# Substitutions in a minibinder against a winged helix-turn-helix regulator

A tryptophan in a loop of the target, set between a threonine and an arginine, is the most distinctive residue of this site, which also extends over nearby helices. The target is a winged helix-turn-helix transcriptional regulator from a Nanoarchaeota archaeon, possibly a single domain of the protein.

Target sequence: MESEELIGYIYSSSLRRDVIKFLEKNTRARPIEIAKSIGKYQSHISNVLIAFEKEGLVKCITPQKRTWRVYTLTEVGKNVSKRL

Starting binder sequence: QNIEDYPPEVQAVLREFGVENPGGGPYFREENGQKFLVVDFTVPANLSDEEVRQKAENARRQVGLNPEDDEYPYVDFPYFGDELAIQVWVKLPQ

Structure prediction before any mutation:
Amino acid sequence: MESEELIGYIYSSSLRRDVIKFLEKNTRARPIEIAKSIGKYQSHISNVLIAFEKEGLVKCITPQKRTWRVYTLTEVGKNVSKRL
Amino acid sequence: QNIEDYPPEVQAVLREFGVENPGGGPYFREENGQKFLVVDFTVPANLSDEEVRQKAENARRQVGLNPEDDEYPYVDFPYFGDELAIQVWVKLPQ
């Protein structure tokens, strides 16, 4: 997905915006940390993070773990976040 | 989402933990070509590791599985503050 399409993709959903903004402010986070902060269920956050990982916006820095998955913005994710 | 909307394996786990509604519904993951349905919920951290493992075994028995030979439903329980962040994995058909 091109960077302008990524901006539109994120902007069209308050949940996607909130997750990106959380990771912008908090360099690393687990899904449960994001969920508690935003007031959403962990599964909603995990779905967003899975989709973001697929688009190259975030990466899991603990990919071998099922339950202690820690996410961070990629360089693409940081650049897109600045444009929101 | 109601407990009745989940696969029987997940329902068995939810019954063992006394959870009526795990919240935001399932999500999906893949490991080595195997697809999984995943469900998260929290419970108070007032259970020992052995009690949690026993509940997972009981859930496997409820659905006709052998807890010694069958690893799914898989239940993991990392701590988050004064809660257990229960995560359940169920294999999906290929």

The 94-residue minibinder meets the site with four strands and adjoining loops. All structures and binding effects here are model predictions, and experiments might show otherwise. Each variant is built on and compared with the template, the best design up to that point.

(1) F28Y+N66D+P78A alters three binder positions. Phe28, in strand 1, grazes target Ile50, loop residue Asn66 has no stable contact, and Pro78, in strand 3, rests against target Thr67 and Trp68. Our model suggests that the combination enhances recognition of the target. Tyr28 and Asp66 behave much like their predecessors, and Ala78 retains only Trp68. Binder Asp76 gains a hydrogen bond to that tryptophan, and Phe80 and Ala85 now pack against it, although Phe80 leaves target Glu33 and Lys36 and binder Arg29 stops packing on target Arg69. Fuller enclosure of Trp68 may explain the gain, but no one substitution can be credited. This variant becomes the template.

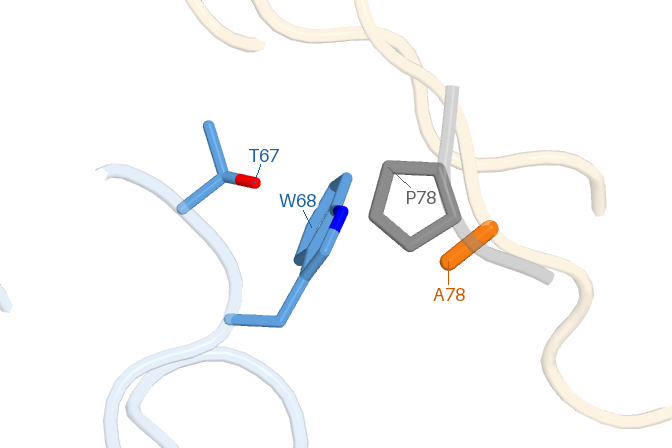
P78A beside target Thr67 and Trp68, with the old side chain gray, the new one orange and target residues blue. Only one of the repeated predictions is pictured each time, with dashes for its possible hydrogen bonds; the text counts only contacts that most of the models share.

(2) G25K+F77I+Q87Y replaces binder Gly25, whose backbone hydrogen-bonds to target Ser43, Phe77 in strand 3, which brushes target Trp68, and Gln87 in strand 4, which lies against Thr67 and Trp68. In this variant, the predicted interaction with the target is greatly weakened. No reliable bound arrangement emerges. Losing glycine may strain the loop, or tyrosine may crowd the target, but these effects cannot be separated. The template stays.

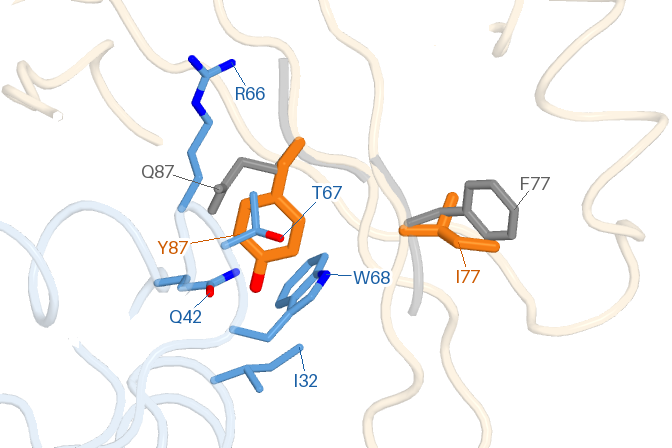
Q87Y and F77I laid onto the template's pose, near target Gln42, Arg66, Thr67 and Trp68.

(3) E68T changes a binder loop glutamate that makes no lasting contact with the target. Within the binder, this change increases predicted affinity. Thr68 also has no stable contact, but binder Gly24 gains a backbone hydrogen bond to target His44, and Phe80 trades target Trp68 for Glu33. The effect is presumably indirect, as the contacts offer no clear explanation. E68T is carried forward.

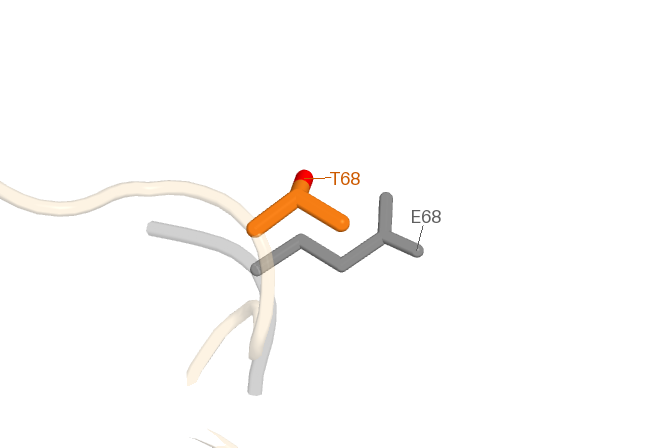
E68T, with no target residue close enough to be drawn.

(4) A78M lengthens the strand 3 side chain that sits against target Trp68. When it is introduced, the modelled complex is tighter. Met78 keeps Trp68 and also reaches target Arg30. Its flexible, nonpolar chain probably covers surface between the indole ring and the arginine that alanine is too short to reach. Met78 joins the template.

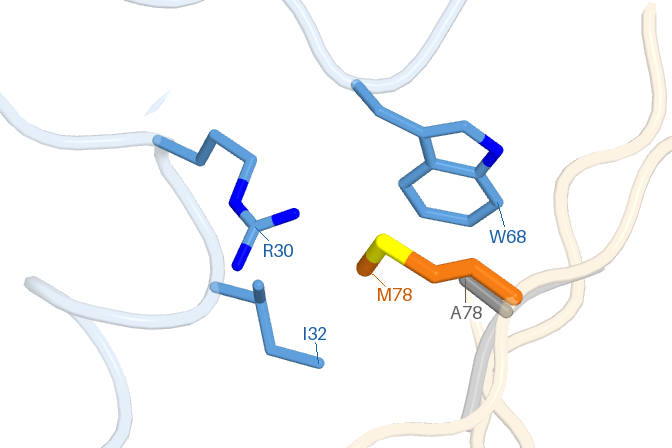
A78M among target Arg30, Ile32 and Trp68.

(5) F80L removes a strand 3 aromatic ring that contacts Ile32 and Glu33 on a target helix. The substitution leaves predicted affinity essentially unchanged. Leu80 keeps Ile32 and exchanges Glu33 for Lys36, suggesting that this patch accepts either an aromatic or an aliphatic hydrophobic group. The template retains Phe80.

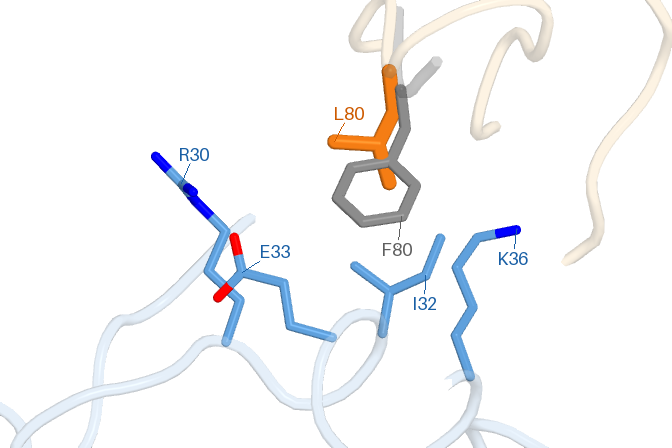
F80L facing target Arg30, Ile32, Glu33 and Lys36.

(6) A85D puts a carboxylate in strand 4, where the alanine methyl group meets target Trp68. In the model, this seems to hurt binding. Asp85 contacts target Ile32 and hydrogen-bonds to Gln42, but it leaves Trp68, and binder Arg29 loses its hydrogen bond to target Tyr71. The new bond probably fails to repay the cost of placing a charge among nonpolar side chains. Ala85 is kept.

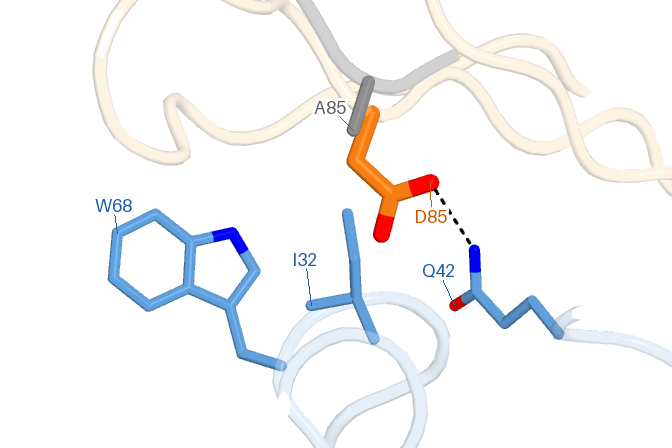
A85D near target Ile32, Gln42 and Trp68.

(7) Y27Q replaces the strand 1 tyrosine that lies along target helix residues Ser43, Ser46 and Ile50. Our model suggests that this severely hinders recognition. Gln27 reaches only Ser43. The hydrogen bond from binder Arg29 to target Tyr71 disappears, as does the packing of binder Asp76 and Trp89 on target Thr67. The broad ring appears to seat the binder on the helix, supporting contacts farther away. The template is unchanged.

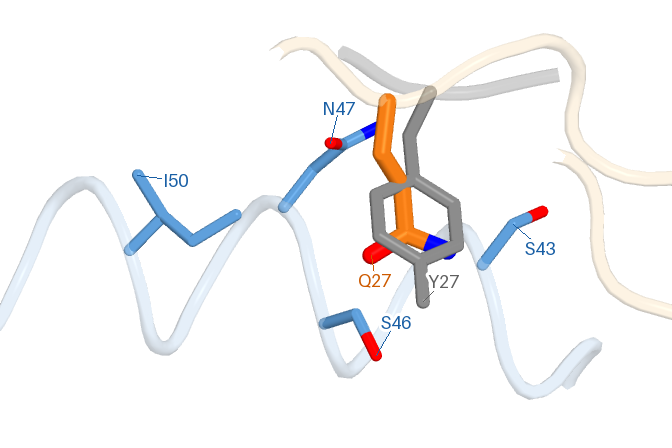
Y27Q alongside target Ser43, Ser46, Asn47 and Ile50.

(8) G23V+E71D+I86T changes binder Gly23, in a loop that skims target Tyr41 and Ser43, Glu71, a loop residue salt-bridged to target Arg66, and Ile86 in strand 4, which is marginally in touch with Trp68. In this variant, the computed interaction is much weaker. The model cannot place the binder with confidence. Valine could restrict the loop, aspartate could fall short of the arginine, and threonine could loosen the fold, but the cause is unresolved. None is adopted.

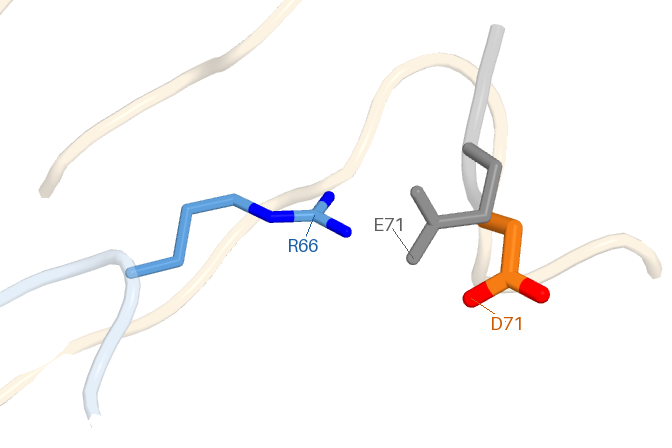
E71D beside target Arg66.

(9) F36H exchanges the strand 2 ring that packs against target Arg66 for a smaller, polar one. This change does not appreciably alter the binder's predicted affinity. His36 only grazes Arg66, binder Glu71 loses its salt bridge to it, and Trp89 leaves target Thr67. However, binder Tyr72 now packs against and hydrogen-bonds to Arg66, which may compensate. Phe36 remains in the template.

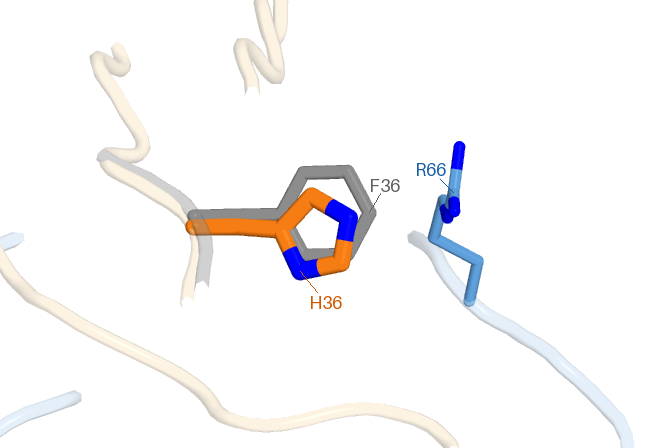
F36H beside target Arg66.

(10) G23L+Y27W+Y74T replaces binder Gly23, lightly touching target Tyr41 and Ser43, Tyr27, which spans Ser43, Ser46 and Ile50, and Tyr74 in strand 3, which lies against Arg66. When these substitutions are introduced, the modelled complex is far weaker. No dependable binding geometry is found. Both this variant and variant 8 add bulk at Gly23, but here the helix and arginine contacts are also altered, so no single cause can be assigned. The template stands.

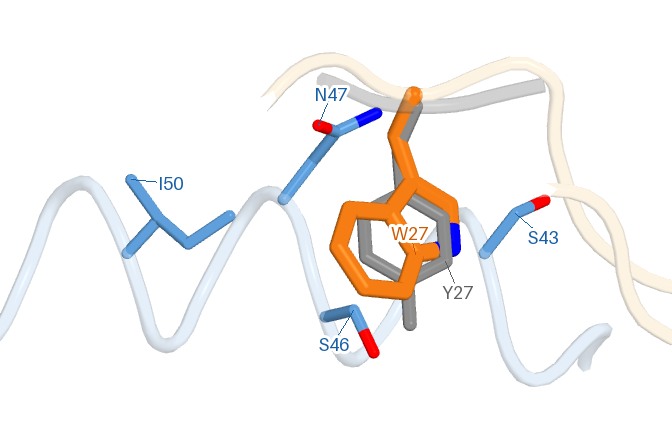
Y27W laid onto the template's pose, facing target Ser43, Ser46, Asn47 and Ile50.

(11) W89A removes the strand 4 indole that covers target Arg66 and Thr67. The substitution sharply lowers predicted affinity. Ala89 touches only Arg66. Binder Glu31 abandons that arginine for a salt bridge with target Arg69, while binder Arg29 packs on Arg69 and loses its hydrogen bond to target Tyr71. Binder Tyr74 picks up Thr67. This rearrangement suggests that the large ring holds the target loop in register. Trp89 is retained.

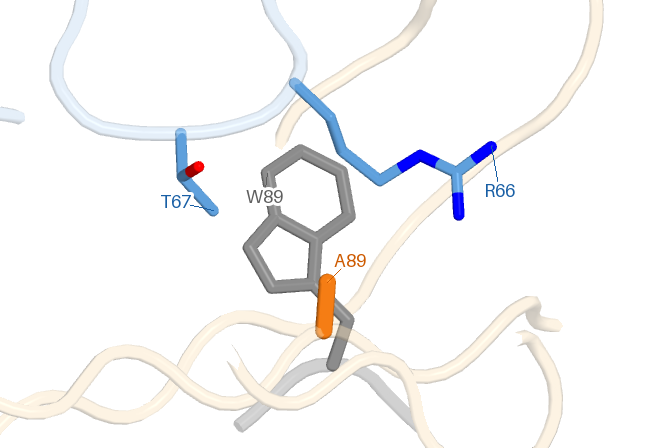
W89A next to target Arg66 and Thr67.

(12) Y27R introduces a positive charge where binder Tyr27 covers target Ser43, Ser46 and Ile50. In the model, this appears very harmful to binding. The variant has no trustworthy bound structure. Like glutamine, arginine is flexible and polar, and probably cannot reproduce the fit of a flat ring against this uncharged stretch of helix. Tyr27 stays.

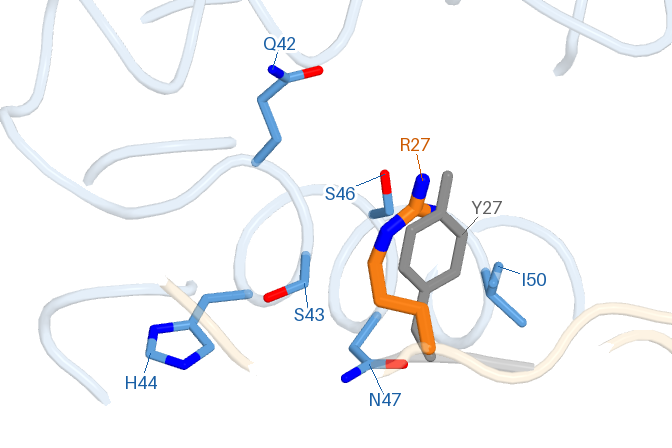
Y27R laid onto the template's pose, near target Ser43, Ser46, Asn47 and Ile50.

(13) Y74N substitutes a short amide for the strand 3 ring resting on target Arg66. Our model suggests that this hinders recognition. Asn74 makes only glancing contact with the arginine. An aromatic face can offer packing and cation–π attraction to a guanidinium group, which asparagine is unlikely to match. The template keeps Tyr74.

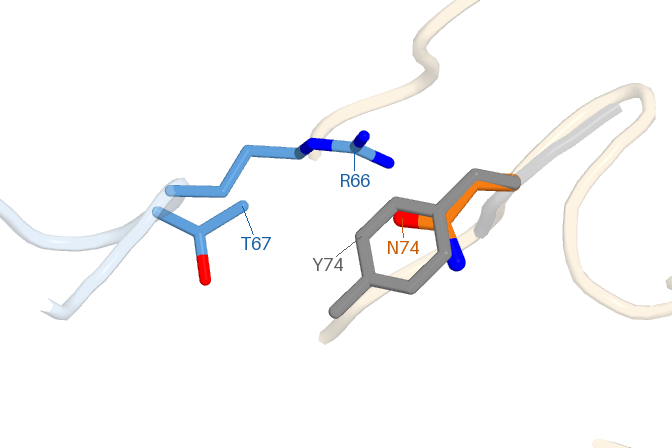
Y74N near target Arg66 and Thr67.

(14) Y27Q+Y74Q+Q87E replaces binder Tyr27 on the target helix, Tyr74 on target Arg66, and Gln87 on Thr67 and Trp68. In this variant, the predicted interaction is markedly weakened. Gln74 hydrogen-bonds to Arg66, and Glu87 preserves its packing while bonding to target Gln42, but Gln27 again touches only Ser43. The bonds from binder Gly25 to target Ser43 and from binder Arg29 to target Tyr71 are lost, although Arg29 also moves away from the like-charged target Arg69. Since Y27Q alone causes a large predicted loss, the other two substitutions cannot be judged, except that they do not rescue it. The variant is set aside.

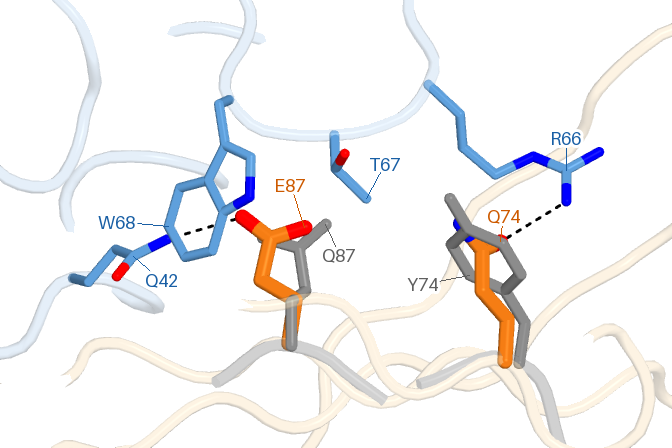
Q87E and Y74Q near target Gln42, Arg66, Thr67 and Trp68.

(15) Y74L places an aliphatic side chain where the binder tyrosine meets target Arg66. This change greatly decreases the binder's predicted affinity. Leu74 has no stable target contact, binder Glu31 and Glu71 lose their salt bridges to Arg66, and Arg29 loses its bond to target Tyr71. Together with Y74N, this suggests that the flat ring helps position the arginine and that hydrophobicity alone is insufficient. The template is unchanged.

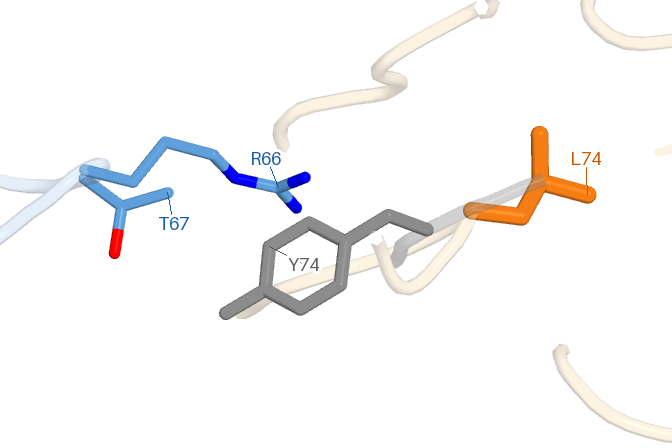
Y74L near target Arg66 and Thr67.

(16) D40N neutralizes a strand 2 aspartate that lies against target Gln42. When it is introduced, the modelled complex is about as tight as before. Asn40 makes the same contact, so the negative charge appears dispensable beside this neutral partner. Asp40 is kept.

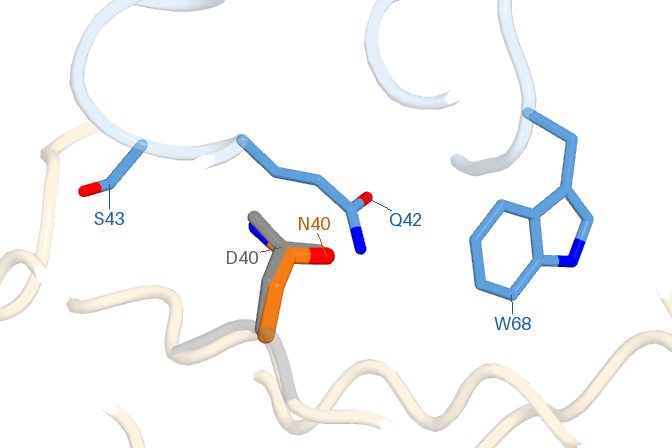
D40N near target Gln42, Ser43 and Trp68.

The best design is variant 4, which carries F28Y+N66D+E68T+P78M relative to the start. It is predicted to bind far better than the starting design, with a confidently modelled interface.

Final binder sequence: QNIEDYPPEVQAVLREFGVENPGGGPYYREENGQKFLVVDFTVPANLSDEEVRQKAENARRQVGLDPTDDEYPYVDFMYFGDELAIQVWVKLPQ

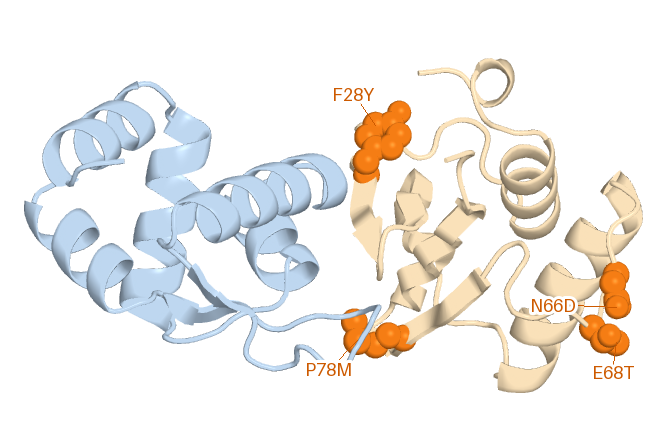
The final complex, with the target pale blue, the binder pale orange and side chains that differ from the start shown as orange spheres.

For this target, the predictions favor aromatic side chains at three binder positions: Tyr27 along the target helix bearing Ser43, Ser46 and Ile50, Tyr74 against target Arg66, and Trp89 across Arg66 and Thr67. Binder Glu31 and Glu71 add salt bridges to Arg66. Around target Trp68, the model prefers nonpolar packing from binder Met78 and Ala85, accompanied by a hydrogen bond from Asp76. The glycine-rich binder loop bonds to target Ser43 and His44 through its backbone and is prudently left intact, although its glycines are replaced only in combination with other changes. Outside the contact surface, threonine is favored over glutamate at binder position 68.

Binder positions 36, 40 and 80 tolerate histidine, asparagine and leucine, respectively. The predictions argue against glutamine or arginine at 27, asparagine or leucine at 74, alanine at 89 and aspartate at 85, and more generally against giving up ring packing for new polar contacts.